Biochemist: This site mixes exposed hydrophobic side chains with charges of both signs, so an antibody must cover the former without stranding the latter. The target is a carrier domain-containing protein from Bacillota.

Its sequence is: MNIKKYEVYKMMANILNVEINQISKINYDDDFANYGMTSILAIKLVVMLEEKYNFEFHDSDLLFDKFNTFNKLFALLESY

The starting Fv is: VH: QVQLQQSGPGLVKPSGTLSLTCAVSGASIYDSFNWSWVRQSPGRGLEWIGGIIDSDSTDYSPSLKSRVTMSVDQPKNQFSLHLTSVTAADTAVYYCARLGRSLSYWGQGTLVTVSS VL: DIQLTQSPSSLSVSVGDRVTITCRASQAISNVIAWYQQKPGKAPKLLLYAVSRLQSGVPSRFSGSGSGTDFTLTISSLQPEDFATYYCQHISSGVFFGGGTKVEIK

Backbone model:
Amino acid sequence: MNIKKYEVYKMMANILNVEINQISKINYDDDFANYGMTSILAIKLVVMLEEKYNFEFHDSDLLFDKFNTFNKLFALLESY
Amino acid sequence: QVQLQQSGPGLVKPSGTLSLTCAVSGASIYDSFNWSWVRQSPGRGLEWIGGIIDSDSTDYSPSLKSRVTMSVDQPKNQFSLHLTSVTAADTAVYYCARLGRSLSYWGQGTLVTVSS
Amino acid sequence: DIQLTQSPSSLSVSVGDRVTITCRASQAISNVIAWYQQKPGKAPKLLLYAVSRLQSGVPSRFSGSGSGTDFTLTISSLQPEDFATYYCQHISSGVFFGGGTKVEIK
């Protein structure tokens, strides 16, 4: 799918209630938990992504450790 | 198929601790879903208590956080709820559930009564 | 906390009727909305997630819509097995449920 990184940054900024420039600076291998991501908030991210890009993650891909960094998240999204 | 089977006592004395266990089959507790507890009472309806991903990662409802702990027993493929200092207001049917994008798998429910 | 208000709290209907249940959030929320059906003595059963997406095995007579503060569950033609209580649910800082809507036989 065609992923615009800025749109994902906007989702993360909304979820974490921070300014988008704080999101764009996150090291792509840093665990989102270090920036306040929780399991509940991660579900919001999943649903927002599925809605935005009109797809459904496979259940096996809903493991939070599979998308808890930007590198993992973008790699996972590219596989769809 | 993921199945959730609950166990634990249905009667707890006031000021005691409510303790329930949920056994998981058809999936590994190592799966990083939110393994949740939800309760239901006539006065409160459905209330999410919290959930656990693993021993280091929990999410508790703010209103219950001071009284709730959850744990995972990985060898037994189980997760547990402990609610301390219970009162009659904690009388409810308690459910375990797996939270992915929603609560799609539920345990059978356990009525827990807080009474002398 | 975001409060979810369901209306009506109960309704009395006949087989074949179109049923509409609403869920109103106290402030605008994302589309992380699910709907559950519960029969007496049973755990809730997921019907819809992400506003309008049907859970596997749920009949197509169930549909969902809405955005912002107002969300609906619709049963296009009520069947005998649809008499139950229905709950909406939102995810934000935690998991929040509506108060329920009991759908009863007229």
């Amino acid at each position: 799918m065609n992923i615009k990184k800025y749109e994902v940054y906007k989702m993360m900024a909304n979820i974490l209630n921070v300014e988008i420039n704080q999101i764009s600076k996150i090291n792509y291998d840093d665990d989102f938990a270090n920036y306040g991501m929780t399991s509940i908030l991660a579900i919001k991210l999943v649903v927002m992504l599925e809605e935005k890009y009109n797809f459904e993650f496979h259940d096996s891909d809903l493991l939070f450790d599979k998308f808890n960094t930007f590198n993992k998240l973008f790699a996972l999204l590219e596989s769809y | 198929q993921v199945q959730l089977q609950q166990s634990g006592p249905g009667l707890v004395k006031p000021s005691g601790t409510l303790s329930l266990t949920c056994a998981v089959s058809g999936a590994s507790i190592y799966d990083s879903f939110n393994w949740s507890w939800v309760r239901q009472s006539p006065g409160r309806g459905l209330e999410w208590i919290g959930g656990i991903i693993d021993s280091d990662s929990t999410d508790y409802s703010p209103s219950l956080k001071s009284r709730v702990t959850m744990s995972v027993d990985q060898p037994k493929n189980q997760f547990s709820l402990h609610l301390t200092s219970v009162t009659a207001a904690d009388t409810a049917v308690y459910y375990c559930a797996r939270l992915g994008r929603s609560l799609s798998y539920w345990g059978q429910g356990t009525l827990v009564t807080v009474s002398s | 906390d975001i409060q979810l208000t369901q209306s009506p709290s109960s309704l009395s209907v006949s087989v074949g009727d179109r049923v509409t249940i609403t869920c109103r959030a106290s402030q605008a929320i994302s589309n992380v909305i699910a709907w559950y059906q519960q029969k007496p003595g049973k755990a809730p059963k997921l019907l819809l997630y992400a506003v309008s997406r049907l859970q596997s095995g749920v009949p197509s007579r169930f549909s969902g819509s809405g955005s912002g503060t107002d969300f609906t569950l619709t049963i296009s033609s009520l069947q005998p097995e649809d008499f139950a209580t229905y709950y909406c649910q939102h995810i934000s800082s935690g998991v929040f449920f509506g108060g329920g809507t009991k759908v009863e036989i007229k």

Structural biologist: All structures and binding effects here are computed rather than measured, and may be mistaken. Numbering runs sequentially along each chain, and residues without VH or VL belong to the target. Each design is compared with the reference, the best so far.

Biochemist: What happens with I to K at VL position 91 and S to R at VL 93?

Structural biologist: Predicted binding is sharply reduced. VL I91 lies against I40 and I43, while VL S93 grazes I40. The variant has no reliable pose, but positive charges plausibly suit this hydrophobic patch poorly.

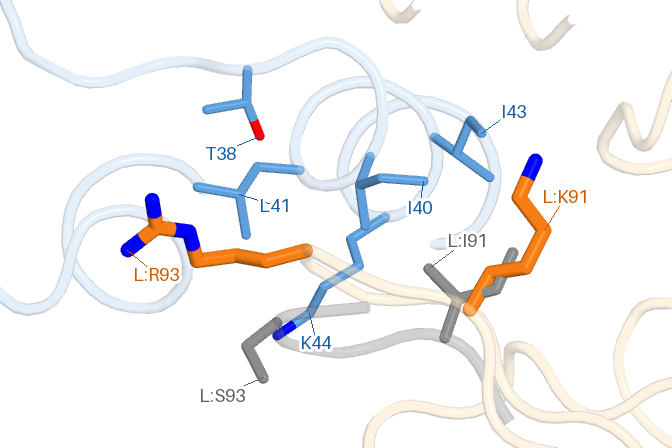
VL I91K and S93R are overlaid on the earlier pose near I40, I43 and K44, with old side chains gray, new ones orange and target residues blue. Here and below, any dashes link polar atoms that lie close in one sampled model; the text counts only contacts that most of the models share.

Biochemist: And S to G at VL 92?

Structural biologist: Predicted binding is essentially unchanged. Either residue only brushes I40, L41 and K44, so the hydroxyl seems to contribute little. The reference stays.

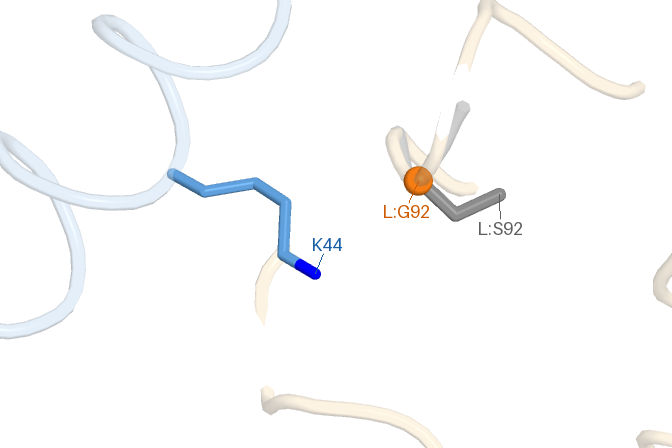
VL S92G is shown beside K44.

Biochemist: How about R to V at VH 98 with Y to S at VL 49?

Structural biologist: That is expected to hurt. VH R98 sits at the edge of target D59, and framework residue VL Y49 rests on E56 and hydrogen-bonds to it. Serine is probably too short to substitute, though the new pose is uncertain.

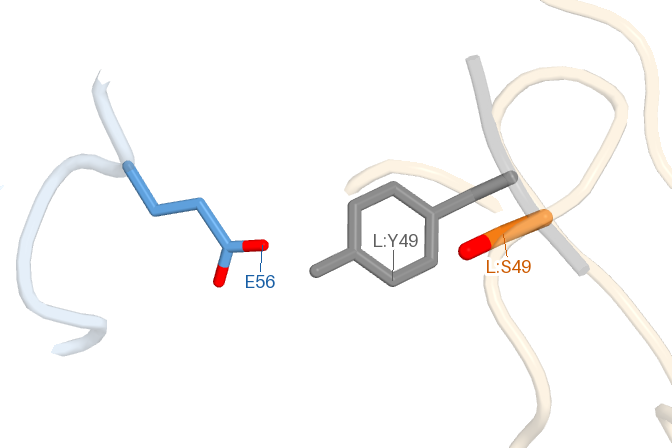
VL Y49S is shown beside E56.

Biochemist: What of L to I at VH 99 and S to F at VL 92?

Structural biologist: Predicted binding is reduced. VH L99 covers I43, and VL S92 scarcely meets the target. Altered branching or added bulk could spoil the fit, but no dependable pose tells us which.

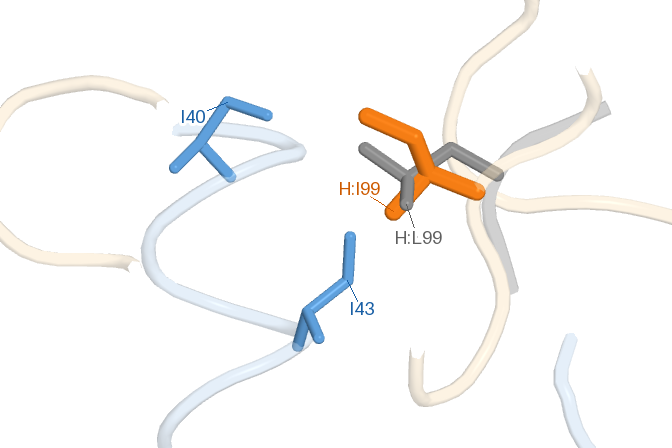
VH L99I is shown near I40 and I43.

Biochemist: Suppose we swap S to D at VL 30 and G to Y at VL 94.

Structural biologist: Predicted binding is improved, making this the reference. VL D30 turns a glancing contact with K44 into a salt bridge, while VL 94 still only skims I40. VL R53 loses its hold on E56. The new charge pair is the likelier cause, though the swaps come together.

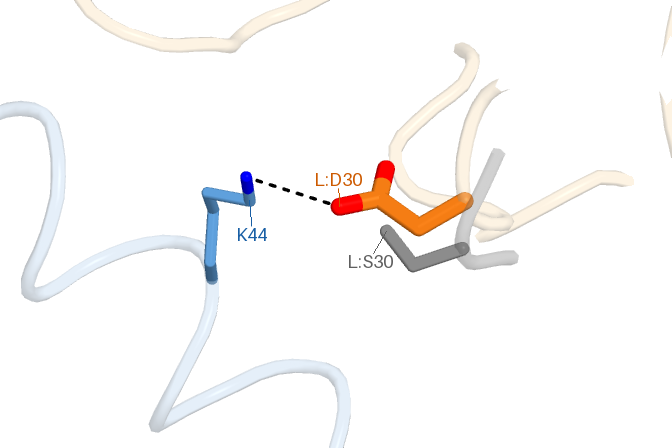
VL S30D is shown beside K44.

Biochemist: What does F to P at VH 33 do?

Structural biologist: It is expected to help, and we keep it. Phenylalanine lies against L62 and L63, proline against only L62. VH D31 also leaves L63, and VH S32 loses hydrogen bonds to the F64 and D65 backbone. These losses don't explain the gain; proline may favor a useful CDR-H1 shape.

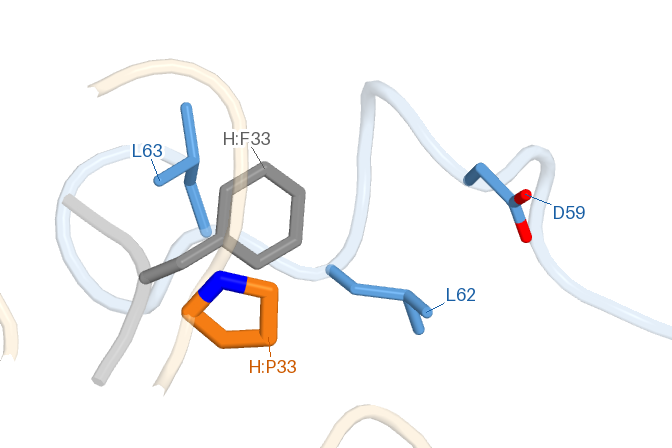
VH F33P is shown near target D59, L62 and L63.

Biochemist: And I to F at VH 53 with R to L at VH 98?

Structural biologist: Predicted binding is greatly reduced. VH F53 reaches I40 as well as S39, while VH L98 loses arginine's light contact with target D59 and L62. Despite gains at V47 and target D59, VH P33, VH D59 and VH L99 lose their packing on L62, I40 and I43, respectively. The interface seems to shift unfavorably.

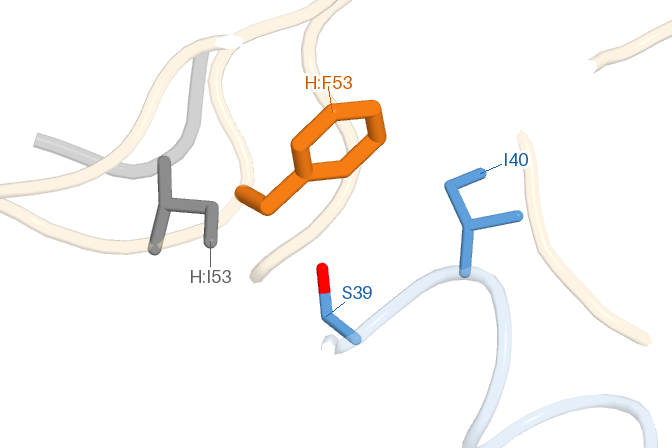
VH I53F is shown near S39 and I40, with the old binder overlaid on the new pose.

Biochemist: What about S to G at VL 92 in this reference?

Structural biologist: Again, predicted binding is about unchanged. The faint contacts with I40, L41 and K44 persist, although VL V32 slips off K44. Serine stays.

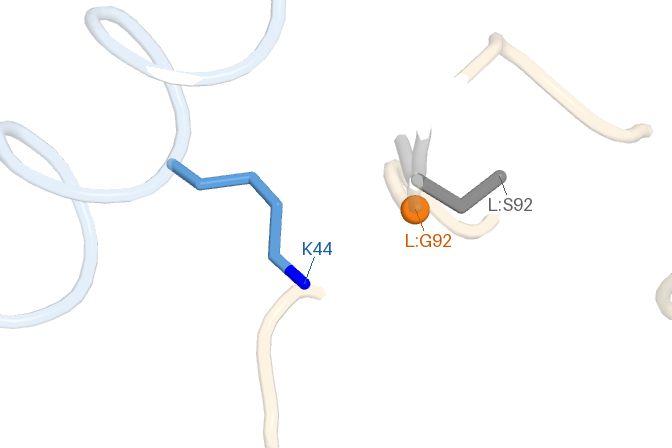
VL S92G is drawn with K44.

Biochemist: Take R to K at VL 53 and S to D at VL 92.

Structural biologist: Together they are expected to help, and both carry forward. VL K53 keeps the hydrogen bond to N54 but loses the one to the F55 backbone. VL D92 forms a salt bridge with K44, which VL D30 now packs against in place of VL V32. VL D30 also hydrogen-bonds to N14, and VH R101 meets E56. A second carboxylate by K44 plausibly drives the gain.

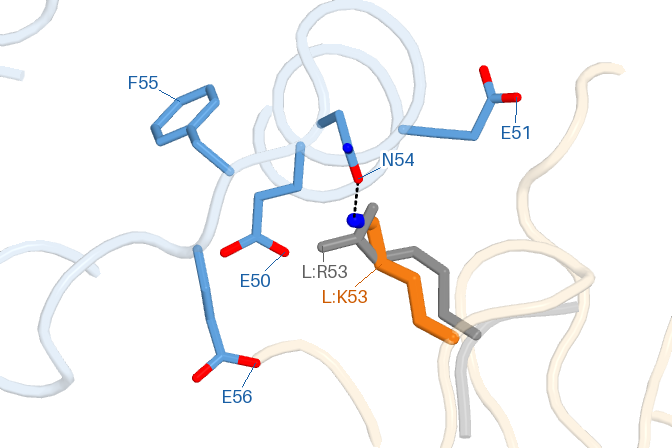
VL R53K is shown near E50, N54, F55 and E56.

Biochemist: How do N to Q at VH 34 and R to K at VH 101 fare?

Structural biologist: Predicted binding is reduced. VH Q34 retains the hydrogen bond to S39 and adds contact with I40. VH K101 keeps the E50 salt bridge and L62 contact and reaches V46, but loses E56 and the hydrogen bond to the F57 backbone. Arginine's broad guanidinium may serve several partners better.

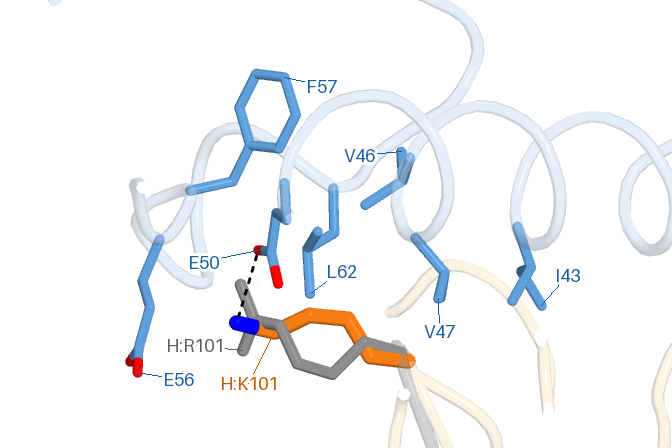
VH R101K is shown among V46, E50, E56, F57 and L62.

Biochemist: And D to N at VL 30 with N to D at VL 31?

Structural biologist: That is expected to hurt badly. VL N30 gives up the K44 salt bridge, the N14 hydrogen bond and contact with M48. VL D31 puts a negative charge beside E51, where asparagine makes a hydrogen bond. Moving the charge one residue apparently trades attraction for repulsion.

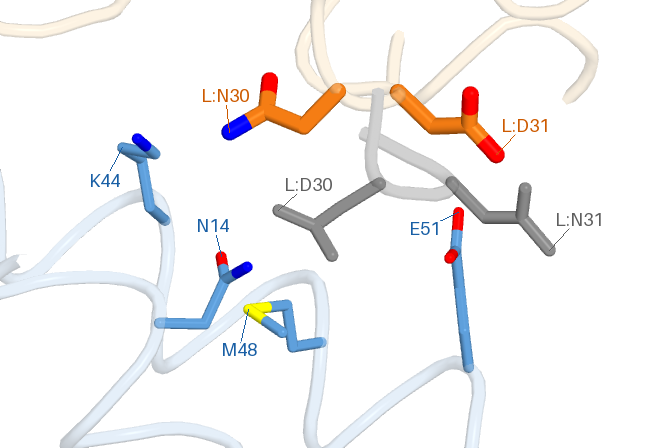
VL D30N and N31D are shown with N14, K44, M48 and E51.

Biochemist: What comes of S to Y at VL 93 and Y to A at VL 94?

Structural biologist: Predicted binding is improved, so the reference takes both. Before and after, VL 93 just brushes I40 and L41, and VL 94 brushes I40. Elsewhere, VH R101 gains a salt bridge with E56 and VL D92 packs against K44, so the benefit may be indirect.

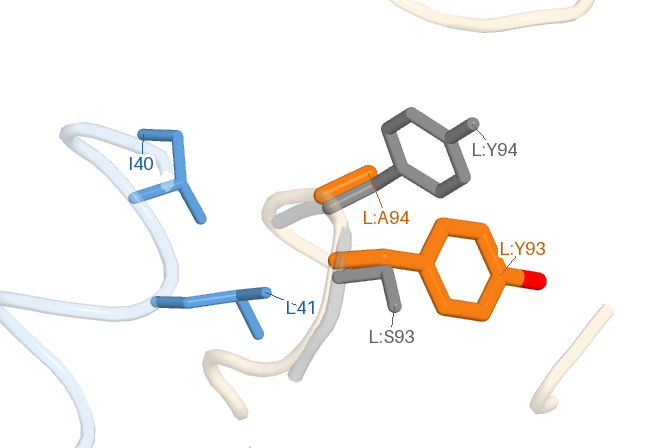
VL S93Y and Y94A are shown near I40 and L41.

Biochemist: Consider Y to F at VH 30 and I to L at VL 91.

Structural biologist: The pair is expected to hurt. VH 30 remains marginal to L63, while VL L91 adds I40 and I43 to isoleucine's contact with K44. However, VH R101 loses E56 and VL D30 loses N14. The extra packing may come at the expense of polar contacts.

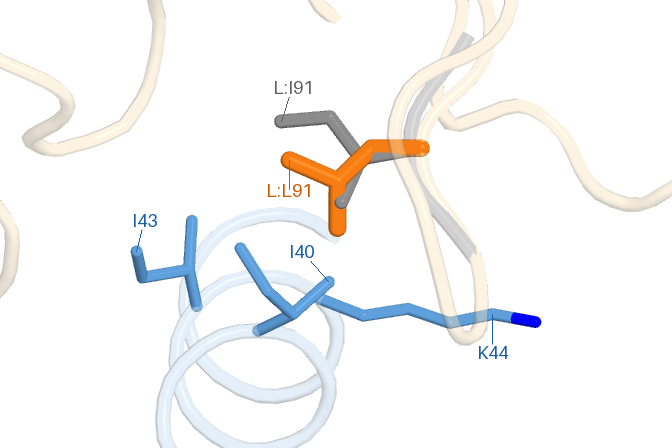
VL I91L is shown with I40, I43 and K44.

Biochemist: What about I to Q at VH 53 and D to S at VL 30?

Structural biologist: Predicted binding is reduced. Glutamine loosens the packing on S39, and serine gives up the grip on N14, K44 and M48. The E56 salt bridge passes from VH R101 to VL K53. This fits a role for the VL 30 carboxylate without isolating it.

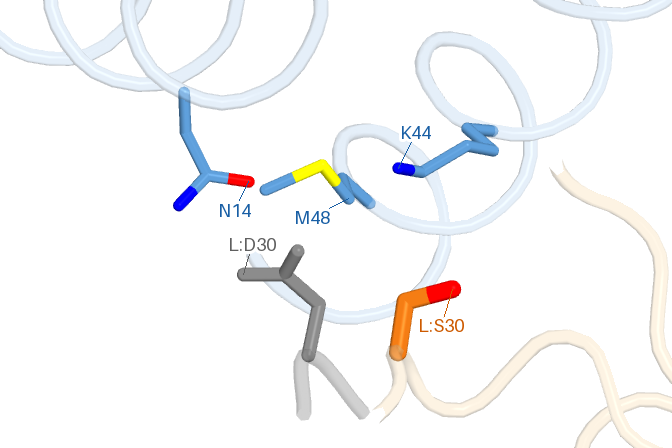
VL D30S is shown with N14, K44 and M48.

Biochemist: And P to Y at VH 33 with Y to N at VL 93?

Structural biologist: Predicted binding is much reduced. VH P33 touches L62 and makes a backbone hydrogen bond to S39; tyrosine instead reaches L63 and the backbone of target D59. VH D31 and VH S32 regain contacts along L63 to D65, recalling the arrangement with phenylalanine, which also fares worse than proline. VL 93 stays peripheral, but VL D92 loses packing on K44.

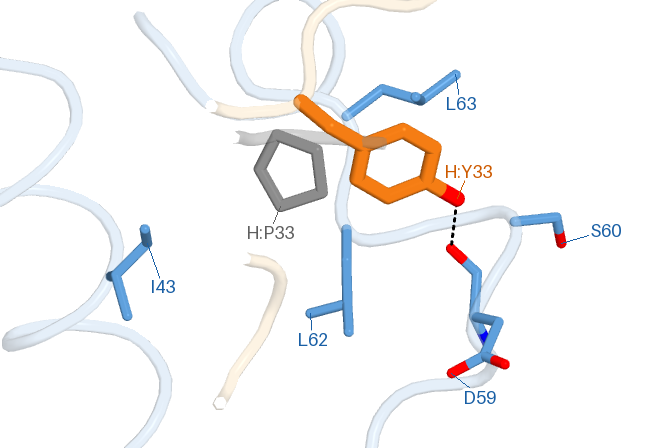
VH P33Y is shown near target D59, L62 and L63.

Biochemist: What happens with D to T at VH 31 and A to Q at VL 94?

Structural biologist: They are expected to hurt considerably. Both still only graze the target, VH 31 at L63 and now D59, VL 94 at I40. VH R101 loses its E56 salt bridge and L62 contact, and VL D30 its bond to N14. The local contacts don't explain so large a drop.

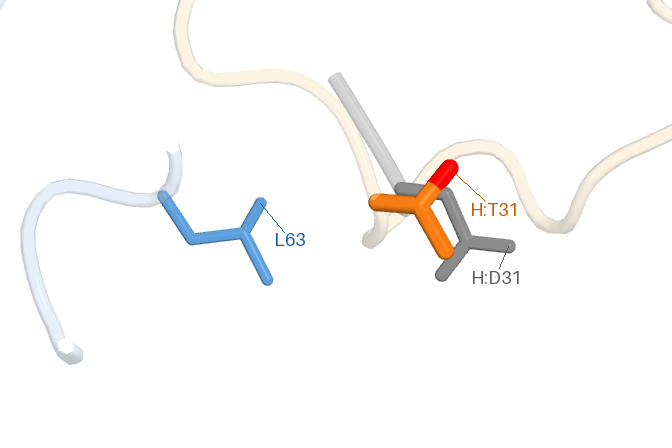
VH D31T is shown beside L63.

Biochemist: Which design is best overall?

Structural biologist: The one with VH P33 and VL D30, K53, D92, Y93 and A94. Its predicted binding is greatly improved over the start, with a confidently modelled interface.

Its sequence is: VH: QVQLQQSGPGLVKPSGTLSLTCAVSGASIYDSPNWSWVRQSPGRGLEWIGGIIDSDSTDYSPSLKSRVTMSVDQPKNQFSLHLTSVTAADTAVYYCARLGRSLSYWGQGTLVTVSS VL: DIQLTQSPSSLSVSVGDRVTITCRASQAIDNVIAWYQQKPGKAPKLLLYAVSKLQSGVPSRFSGSGSGTDFTLTISSLQPEDFATYYCQHIDYAVFFGGGTKVEIK

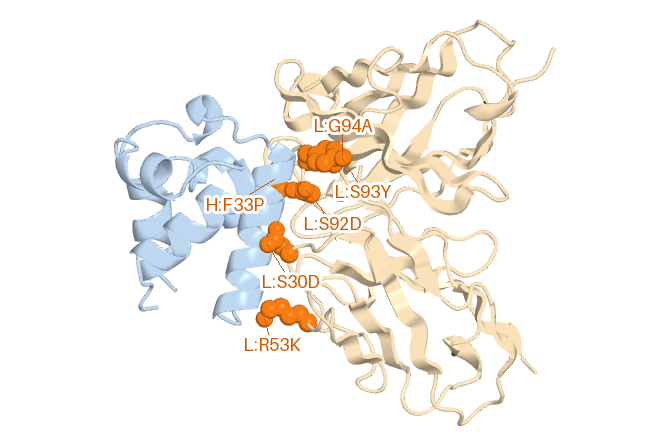
The final complex shows the target in pale blue, the binder in pale orange and side chains that differ from the start as orange spheres.

Biochemist: So what does this target want from a binder?

Structural biologist: The predictions favor carboxylates at VL 30 and VL 92 around K44, a neutral hydrogen-bonding amide at VL 31 facing E51, and arginine at VH 101 spanning E50, E56 and the F57 backbone. VL Y49 and VH R98 add polar contacts to E56 and target D59.

They also favor proline at VH 33 by L62, with VH N34 and VH I53 at S39. VH W48, VH L99, VL V32 and VL I91 provide hydrophobic cover along I40, I43, K44 and V47.

Most swaps come in pairs, so individual preferences are inferences. Still, the predictions argue against aromatics at VH 33, negative charge beside E51, positive charge near I40, and extra packing that costs the polar contacts.